The surface this binder covers is mostly beta strand, rich in aromatic and other nonpolar side chains, and bordered by loops and helices that offer hydrogen bonds. It belongs to the target, a pyridoxamine 5'-phosphate oxidase N-terminal domain-containing protein. Every structure and binding effect here is computed, not measured.

Target sequence: MSTIPEKFADLFTVQKKAFAYLALVKKDGTPQVTPVWFDFDGMHIIINTARGRVKDKILHKHPKIALAIQDPDNAYRYIQVRGKVIAETEVGGYEMICQLNQKYHGNLNYPKRPEVRVTYEILPEHFSTMG

Starting minibinder, 63 residues: GLSEEEQEILAEFEKQIQVLAQQLADAMQRGASDEELMGIAFQLMMLYQEMLKKLPQMEKFFH

A model of the two together, with the target as the first chain:
């Protein structure tokens, strides 16, 4: 069982409000590295997106993923995570993006749009740290 | 909406992001070391942080 290195555990907290930089390989073979909101429930990294987006399509098809979580107060301090998508659900998807809005902006009032929200749970398997 | 000036700033960031993304693709195809791949990824992270400082409204695309 992989556990978060103690010196970098703060990056997973709601107080730190760090972004995750999700590394994905698109269908045409080109990589995409983009920042995303995330949460951590003590065991899994939680990412929420809308059905049909590039992130959704790739995560659905290719469960092995890498991401980096960078300290917003010290760019040279970050933790790289390699892991695996172990769950995917639309159930409670809107409520989950509202919870993420609470983390990053302090309220549950995420705009409701004609989209279907999907939550991906990622099990961390390996960590690499800098800083 | 972005102002015309903000659209220009965004377009320049998107151009730089594309250059780094291509460098990452080339390195992955060559089988580059984890150190090289992390170095390119680090540059992308720094670029996104700089973009967010100049265009904070772009955070909406992180979700």
């Amino acid at each position: 069982m992989s556990t978060i290195p103690e010196k970098f555990a703060d990056l997973f907290t709601v107080q730190k409000k760090a972004f995750a930089y999700l590394a994905l390989v698109k269908k045409d073979g080109t990589p995409q590295v983009t920042p995303v909101w995330f949460d951590f429930d003590g065991m899994h990294i939680i990412i929420n997106t809308a059905r049909g987006r590039v992130k959704d399509k790739i995560l659905h098809k290719h469960p092995k993923i890498a991401l980096a979580i960078q300290d917003p107060d010290n760019a040279y301090r970050y933790i790289q995570v390699r892991g695996k998508v172990i769950a995917e659900t639309e159930v409670g998807g809107y409520e989950m993006i509202c919870q993420l809005n609470q983390k990053y902006h302090g309220n549950l009032n995420y705009p409701k749009r004609p989209e279907v929200r999907v939550t991906y749970e990622i099990l961390p398997e390996h960590f690499s740290t800098m800083g | 909406g972005l102002s015309e000036e903000e659209q220009e700033i965004l377009a320049e960031f998107e151009k730089q992001i594309q250059v780094l993304a291509q460098q990452l693709a080339d390195a992955m195809q060559r089988g580059a070391s984890d150190e090289e791949l992390m170095g390119i990824a680090f540059q992308l992270m720094m670029l996104y942080q700089e973009m967010l400082k100049k265009l904070p409204q772009m955070e909406k695309f992180f979700h």

The binder's second helix lies across the strands, its first touches target Pro31, and its third, with the tail, sits by target Trp37. Each variant is made from, and compared with, the best design so far, which we call the working design.

Can you tell me whether M45Y/Y48Q weakens or strengthens the predicted grip on the target?

Result: It weakens it greatly. In the working design, binder Met45 rests against target Tyr21, Ala68, Gln70 and Tyr78. Binder Tyr48 lies against target Tyr21, Thr34 and Pro35 and hydrogen-bonds to the backbone of Val33. The variant cannot be placed reliably, so its contacts are unknown. A bulky ring at 45, a missing ring at 48, or both could be responsible.

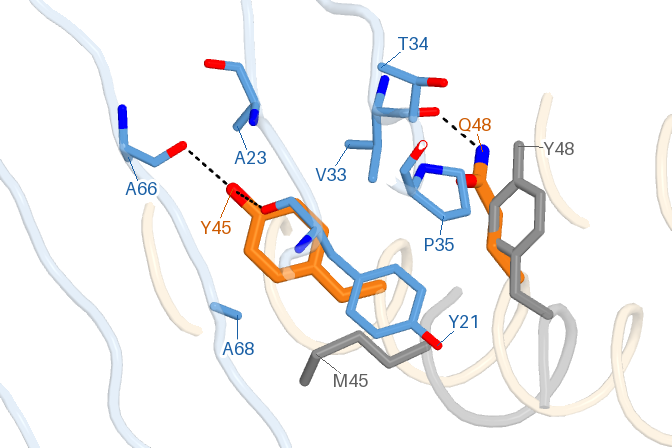
M45Y/Y48Q near target Tyr21, Val33, Pro35 and Ala68, with old side chains gray, new ones orange and target residues blue. Each close-up shows one of several predicted models, with close polar atoms joined by dashes; the text counts only contacts that most of the models share.

Should we worry that Q49I might wreck binding?

Result: Yes, binding is predicted to worsen. Binder Gln49 hydrogen-bonds to target Gln70, whereas isoleucine only grazes that residue and target Tyr21. A short, branched hydrocarbon probably lacks both the reach and the polar tip this spot favors.

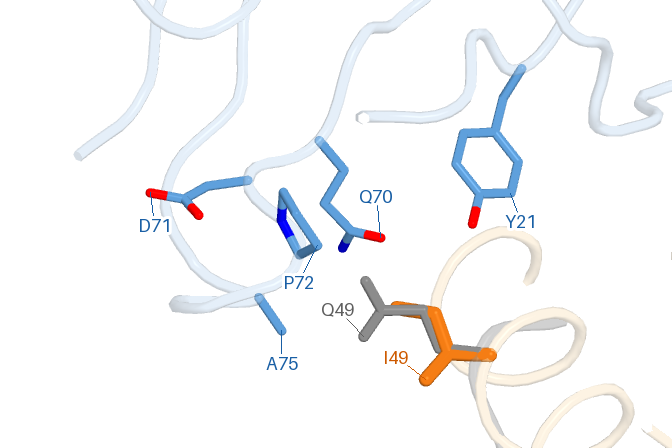
Q49I beside target Tyr21, Gln70 and Pro72.

Is the binder expected to be worse after M45Y/E59M than the working design?

Result: Yes, it is predicted to bind far worse. Besides replacing Met45, this removes binder Glu59, which leans on target Phe19 and Trp37 and hydrogen-bonds to Trp37 and His105. Methionine is a poor substitute for that carboxylate, but with paired swaps and no trustworthy model of the complex, we cannot divide the blame.

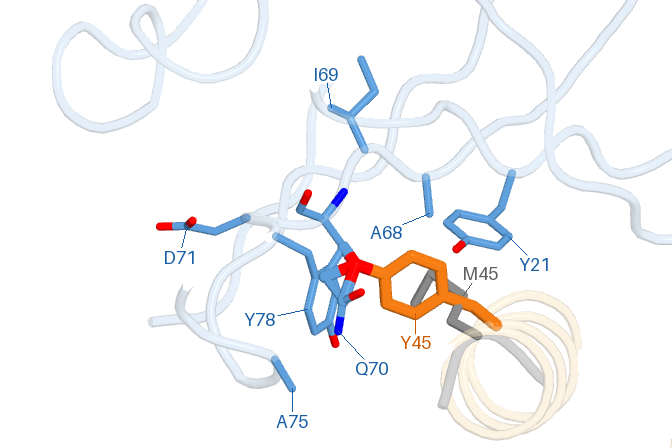
The M45Y swap among target Tyr21, Ala68, Gln70 and Tyr78.

Does F62I leave the predicted affinity intact?

Result: No, computed affinity drops. Binder Phe62 nestles against target Phe19, Pro35 and Val36, and its backbone pairs with that of target Trp37. Isoleucine keeps only Pro35, and its backbone bonds to target Lys55 instead. Farther off, the second helix loses contacts with target Gln70 and Gln80. A broad ring may seat the binder better than a small branched side chain does.

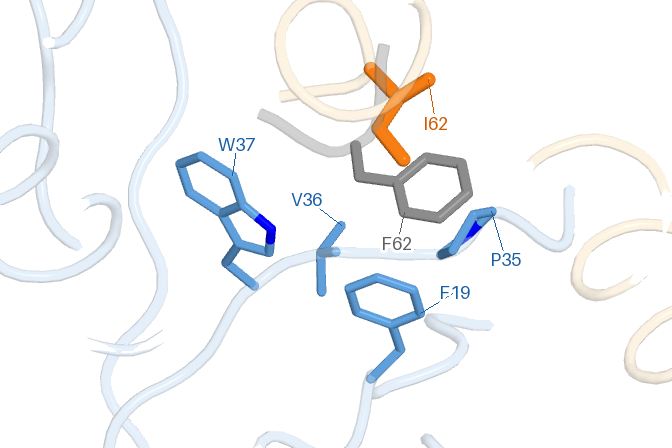
F62I beside target Phe19, Pro35, Val36 and Trp37.

Would you say L37M loosens or tightens the modelled grip?

Result: Neither, the predicted grip is essentially unchanged. Binder position 37 is on the second helix, but neither leucine nor methionine there keeps in touch with the target, which probably explains the indifference. Leu37 stays.

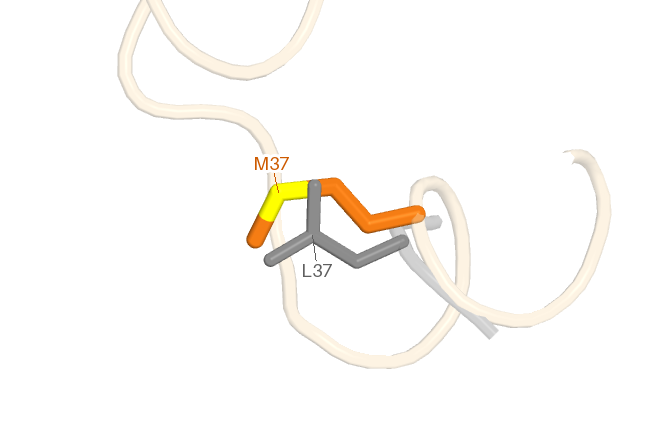
L37M, with no target residue near enough to draw.

Is there reason to fear that G31D harms binding?

Result: No, the prediction is that it leaves binding alone. Neither residue in this binder loop has a lasting target contact. Elsewhere, binder Leu24 and Met28 leave target Pro31, binder Met38 gains target Ser128 and Thr129, and binder Gln49 moves its hydrogen bond from target Gln70 to Tyr21. These shifts may cancel, and the swap is not kept.

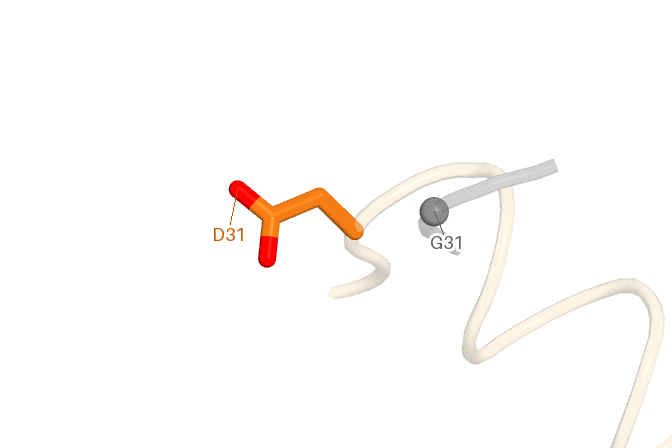
G31D, with no target residue within drawing range.

Does M45V make a worse predicted binder than the working design?

Result: Yes, it is modelled to bind worse. Valine at binder position 45 still touches target Tyr21 and Gln70 but no longer reaches Ala68 or Tyr78, and binder Tyr48 slips off target Thr34. Methionine's length seems to be what spans this patch.

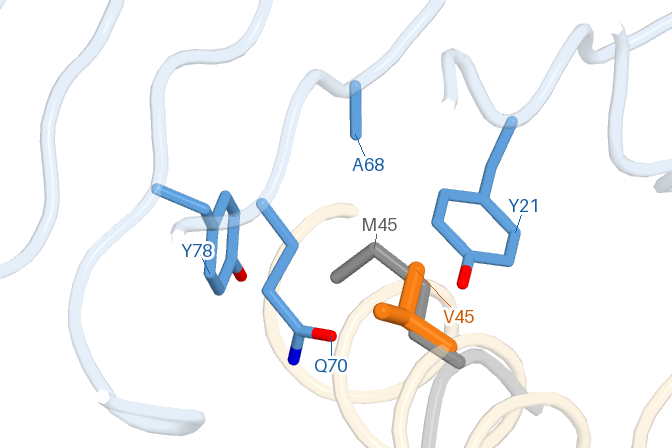
M45V among target Tyr21, Ala68, Gln70 and Tyr78.

Does the computed affinity survive Y48L/E59I unchanged?

Result: No, predicted affinity drops sharply. Leucine lacks the ring and hydroxyl that binder Tyr48 presents to target Val33 through Pro35. Isoleucine cannot reproduce the hydrogen bonds from binder Glu59 to target Trp37 and His105. Either loss could matter, and no dependable arrangement of the complex emerges to show new contacts.

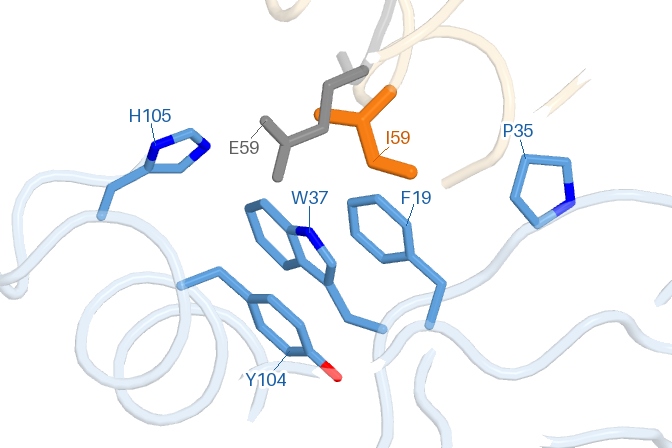
The E59I swap near target Phe19, Trp37 and His105.

Which way does F42R move the predicted grip, weaker or stronger?

Result: Neither, it is computed to be about the same. On the binder's second helix, arginine lies against target Tyr76 and Tyr78 just as phenylalanine does. Its long stem and flat, charged end both suit aromatic faces, which may explain the tolerance. Binder Phe61 gains a backbone hydrogen bond to target Lys55, while binder Tyr48 loses target Thr34. Phe42 stays.

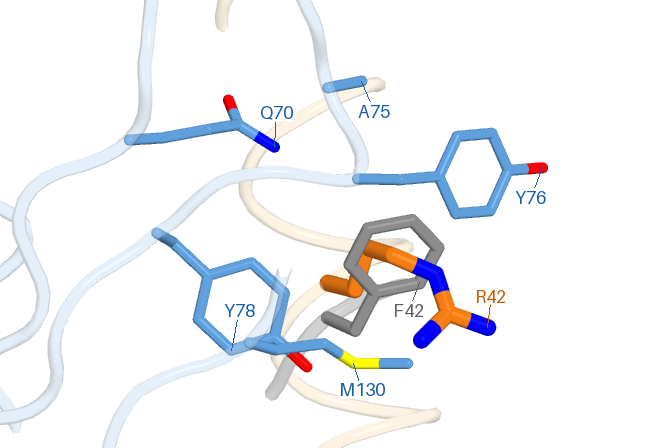
F42R beside target Tyr76, Tyr78 and Met130.

Should Q49R make us nervous about binding?

Result: No, it is predicted to enhance it. Binder Arg49 keeps glutamine's hydrogen bond to target Gln70, settles against Gln70, Pro72 and Ala75, and adds hydrogen bonds to the backbone of target Asp71 and Pro72. A longer side chain tipped with donors appears well matched to this loop's carbonyls. Q49R enters the working design.

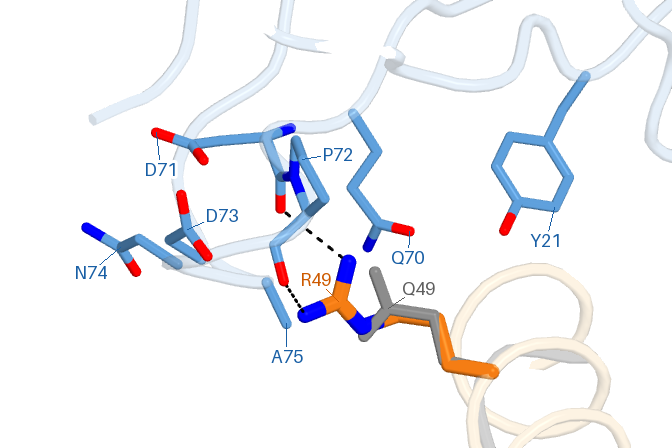
Q49R alongside target Gln70, Asp71, Pro72 and Ala75.

Would you expect a worse binder after M46Q/R49H than this new working design?

Result: Yes, predicted binding is much worse. Binder position 46 trades methionine's contact with target Ala75 for a hydrogen bond to target Gln70, while His49 holds nothing steadily. Binder Phe42 picks up target Ala75, and binder Glu59 stops pressing on target Trp37. Losing arginine's hold on the loop is a plausible cause, though M46Q may contribute.

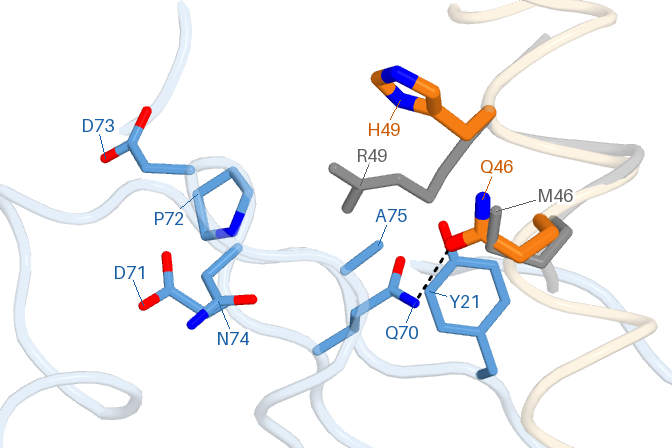
M46Q/R49H near target Gln70, Asp71, Pro72 and Ala75.

Does M45Y alone preserve the modelled affinity?

Result: No, predicted affinity falls steeply. The binder again has no reliable placement. The space among target Tyr21, Ala68, Gln70 and Tyr78 probably accepts flexible methionine but not a wide, rigid ring. This swap is enough to account for both earlier pairs containing it, so those say little about Y48Q or E59M.

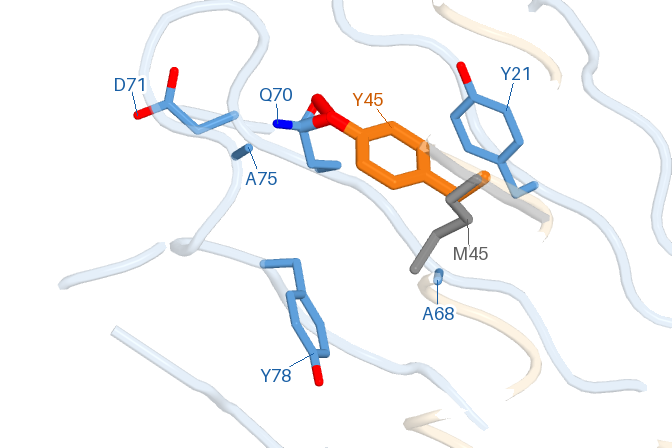
M45Y surrounded by target Tyr21, Ala68, Gln70 and Tyr78.

Can you judge whether Q29L weakens or strengthens the computed grip?

Result: It strengthens the predicted grip. Neither residue at position 29, on the binder's first helix, stays in contact with the target, so direct contacts do not explain the gain. Binder Ala21 and Gln22 now meet target Pro31, and binder Asp34 hydrogen-bonds to target Ser128, while binder Leu24 and Leu52 release target Pro31 and Phe19, respectively. Leucine may alter how the helices sit. Q29L is carried forward.

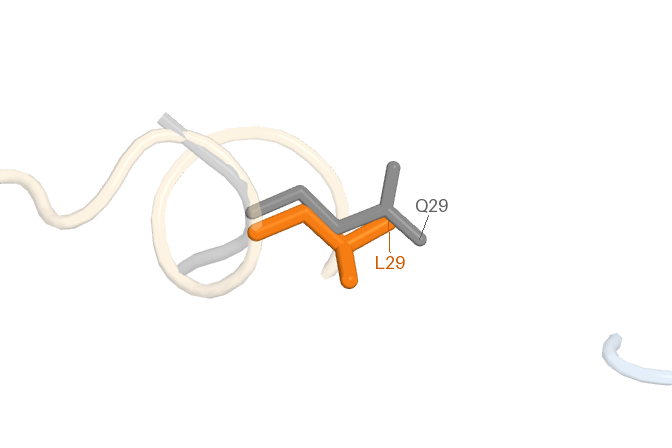
Q29L, with the old binder overlaid on the new pose and no target residue close enough to draw.

Ought we to worry about binding after F62Y/H63N?

Result: No, it is expected to improve. Binder Tyr62 keeps target Pro35, gives up Phe19 and Val36 for Thr34, and moves its backbone hydrogen bond from target Trp37 to Lys55. At the binder's end, Asn63 drops histidine's contacts with target Tyr110 but still touches Trp37 and bonds through its own backbone to target Arg53 and Arg117. It also meets target Val36 and hydrogen-bonds to the Trp37 backbone, perhaps taking over what position 62 gives up. The first helix gains contacts with target Val25, Gly29 and Val33. Neither swap can be credited alone, and both join the working design.

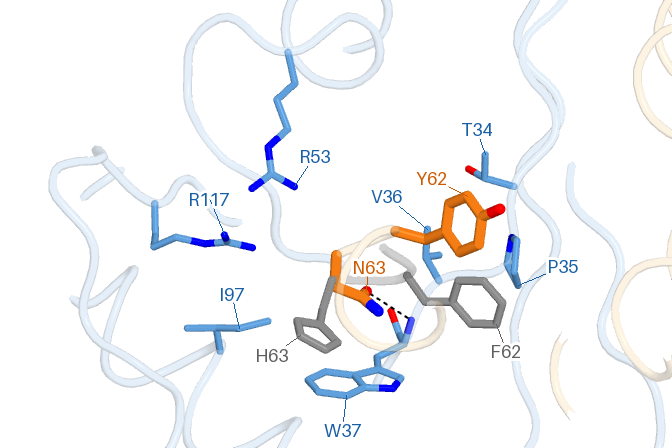
F62Y/H63N among target Thr34, Pro35, Val36, Trp37, Arg53 and Arg117.

After R49P/Y62F, is the binder predicted to trail the working design?

Result: Yes, it is computed to bind far worse. Proline at binder position 49 merely brushes target Tyr21 and Gln70, forfeits arginine's hydrogen bonds, and may distort the helix. Binder Phe62 exchanges target Thr34 for Phe19 while keeping Pro35 and Lys55, and the first helix loses target Gly29 and Val33. Proline is the likelier culprit, but this variant does not isolate it.

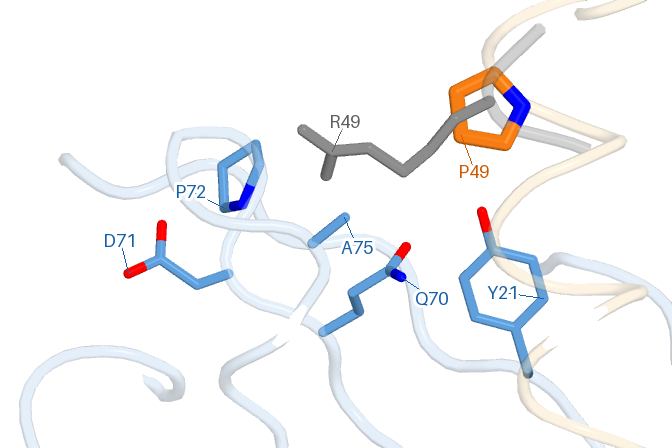
The R49P swap beside target Tyr21, Gln70 and Pro72.

Is predicted affinity intact after N63M?

Result: No, modelled affinity drops a long way. The binder's terminal methionine retains target Val36, Trp37, Arg53 and Arg117 and adds Pro35, but loses asparagine's hydrogen bond to the Trp37 backbone. Binder Lys60 gains a bond to target Asn101, while the first helix lets go of target Gly29 and Val33. Extra nonpolar contact seems a poor exchange for a well-placed polar group.

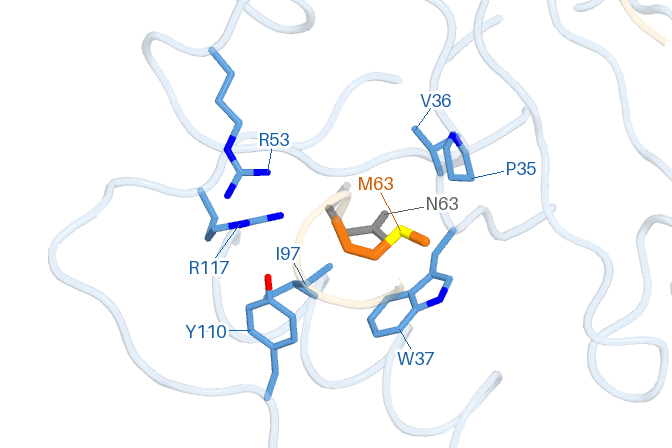
N63M near target Pro35, Val36, Trp37, Arg53 and Arg117.

The best design overall carries Q29L/Q49R/F62Y/H63N. It is predicted to bind far better than the start, and its interface is modelled with confidence.

Final sequence: GLSEEEQEILAEFEKQIQVLAQQLADAMLRGASDEELMGIAFQLMMLYREMLKKLPQMEKFYN

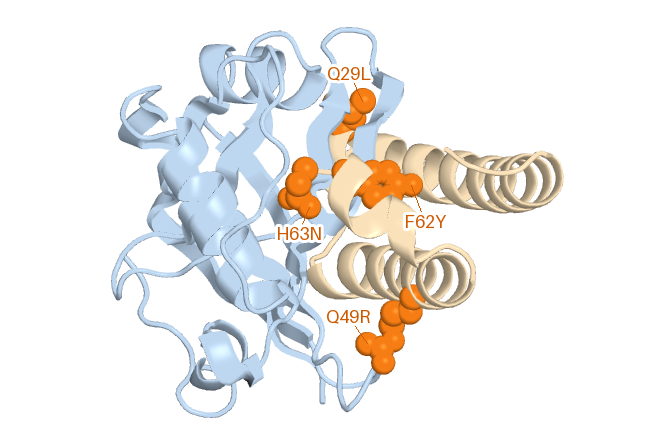
The final complex, with the target pale blue, the binder pale orange and the side chains changed by Q29L/Q49R/F62Y/H63N as orange spheres.

What, then, does this target want? On the binder's second helix, the predictions favor long, flexible methionine at 45 to span target Tyr21, Ala68 and Tyr78, and arginine at 49 to reach the backbone of target Asp71 and Pro72. At the binder's end, they favor aromatic Tyr62 together with small, polar Asn63. Binder Leu29 helps, apparently indirectly. Binder Tyr48 and Glu59 combine packing with hydrogen bonds and look worth keeping, although neither is swapped alone. Position 42 accepts phenylalanine or arginine, and positions 31 and 37 tolerate the swaps tried.

The predictions argue against shortening binder position 45 or forcing a ring into it, against side chains at 49 that lack reach or a polar tip, against a small branched residue at 62, and against a nonpolar one at 63.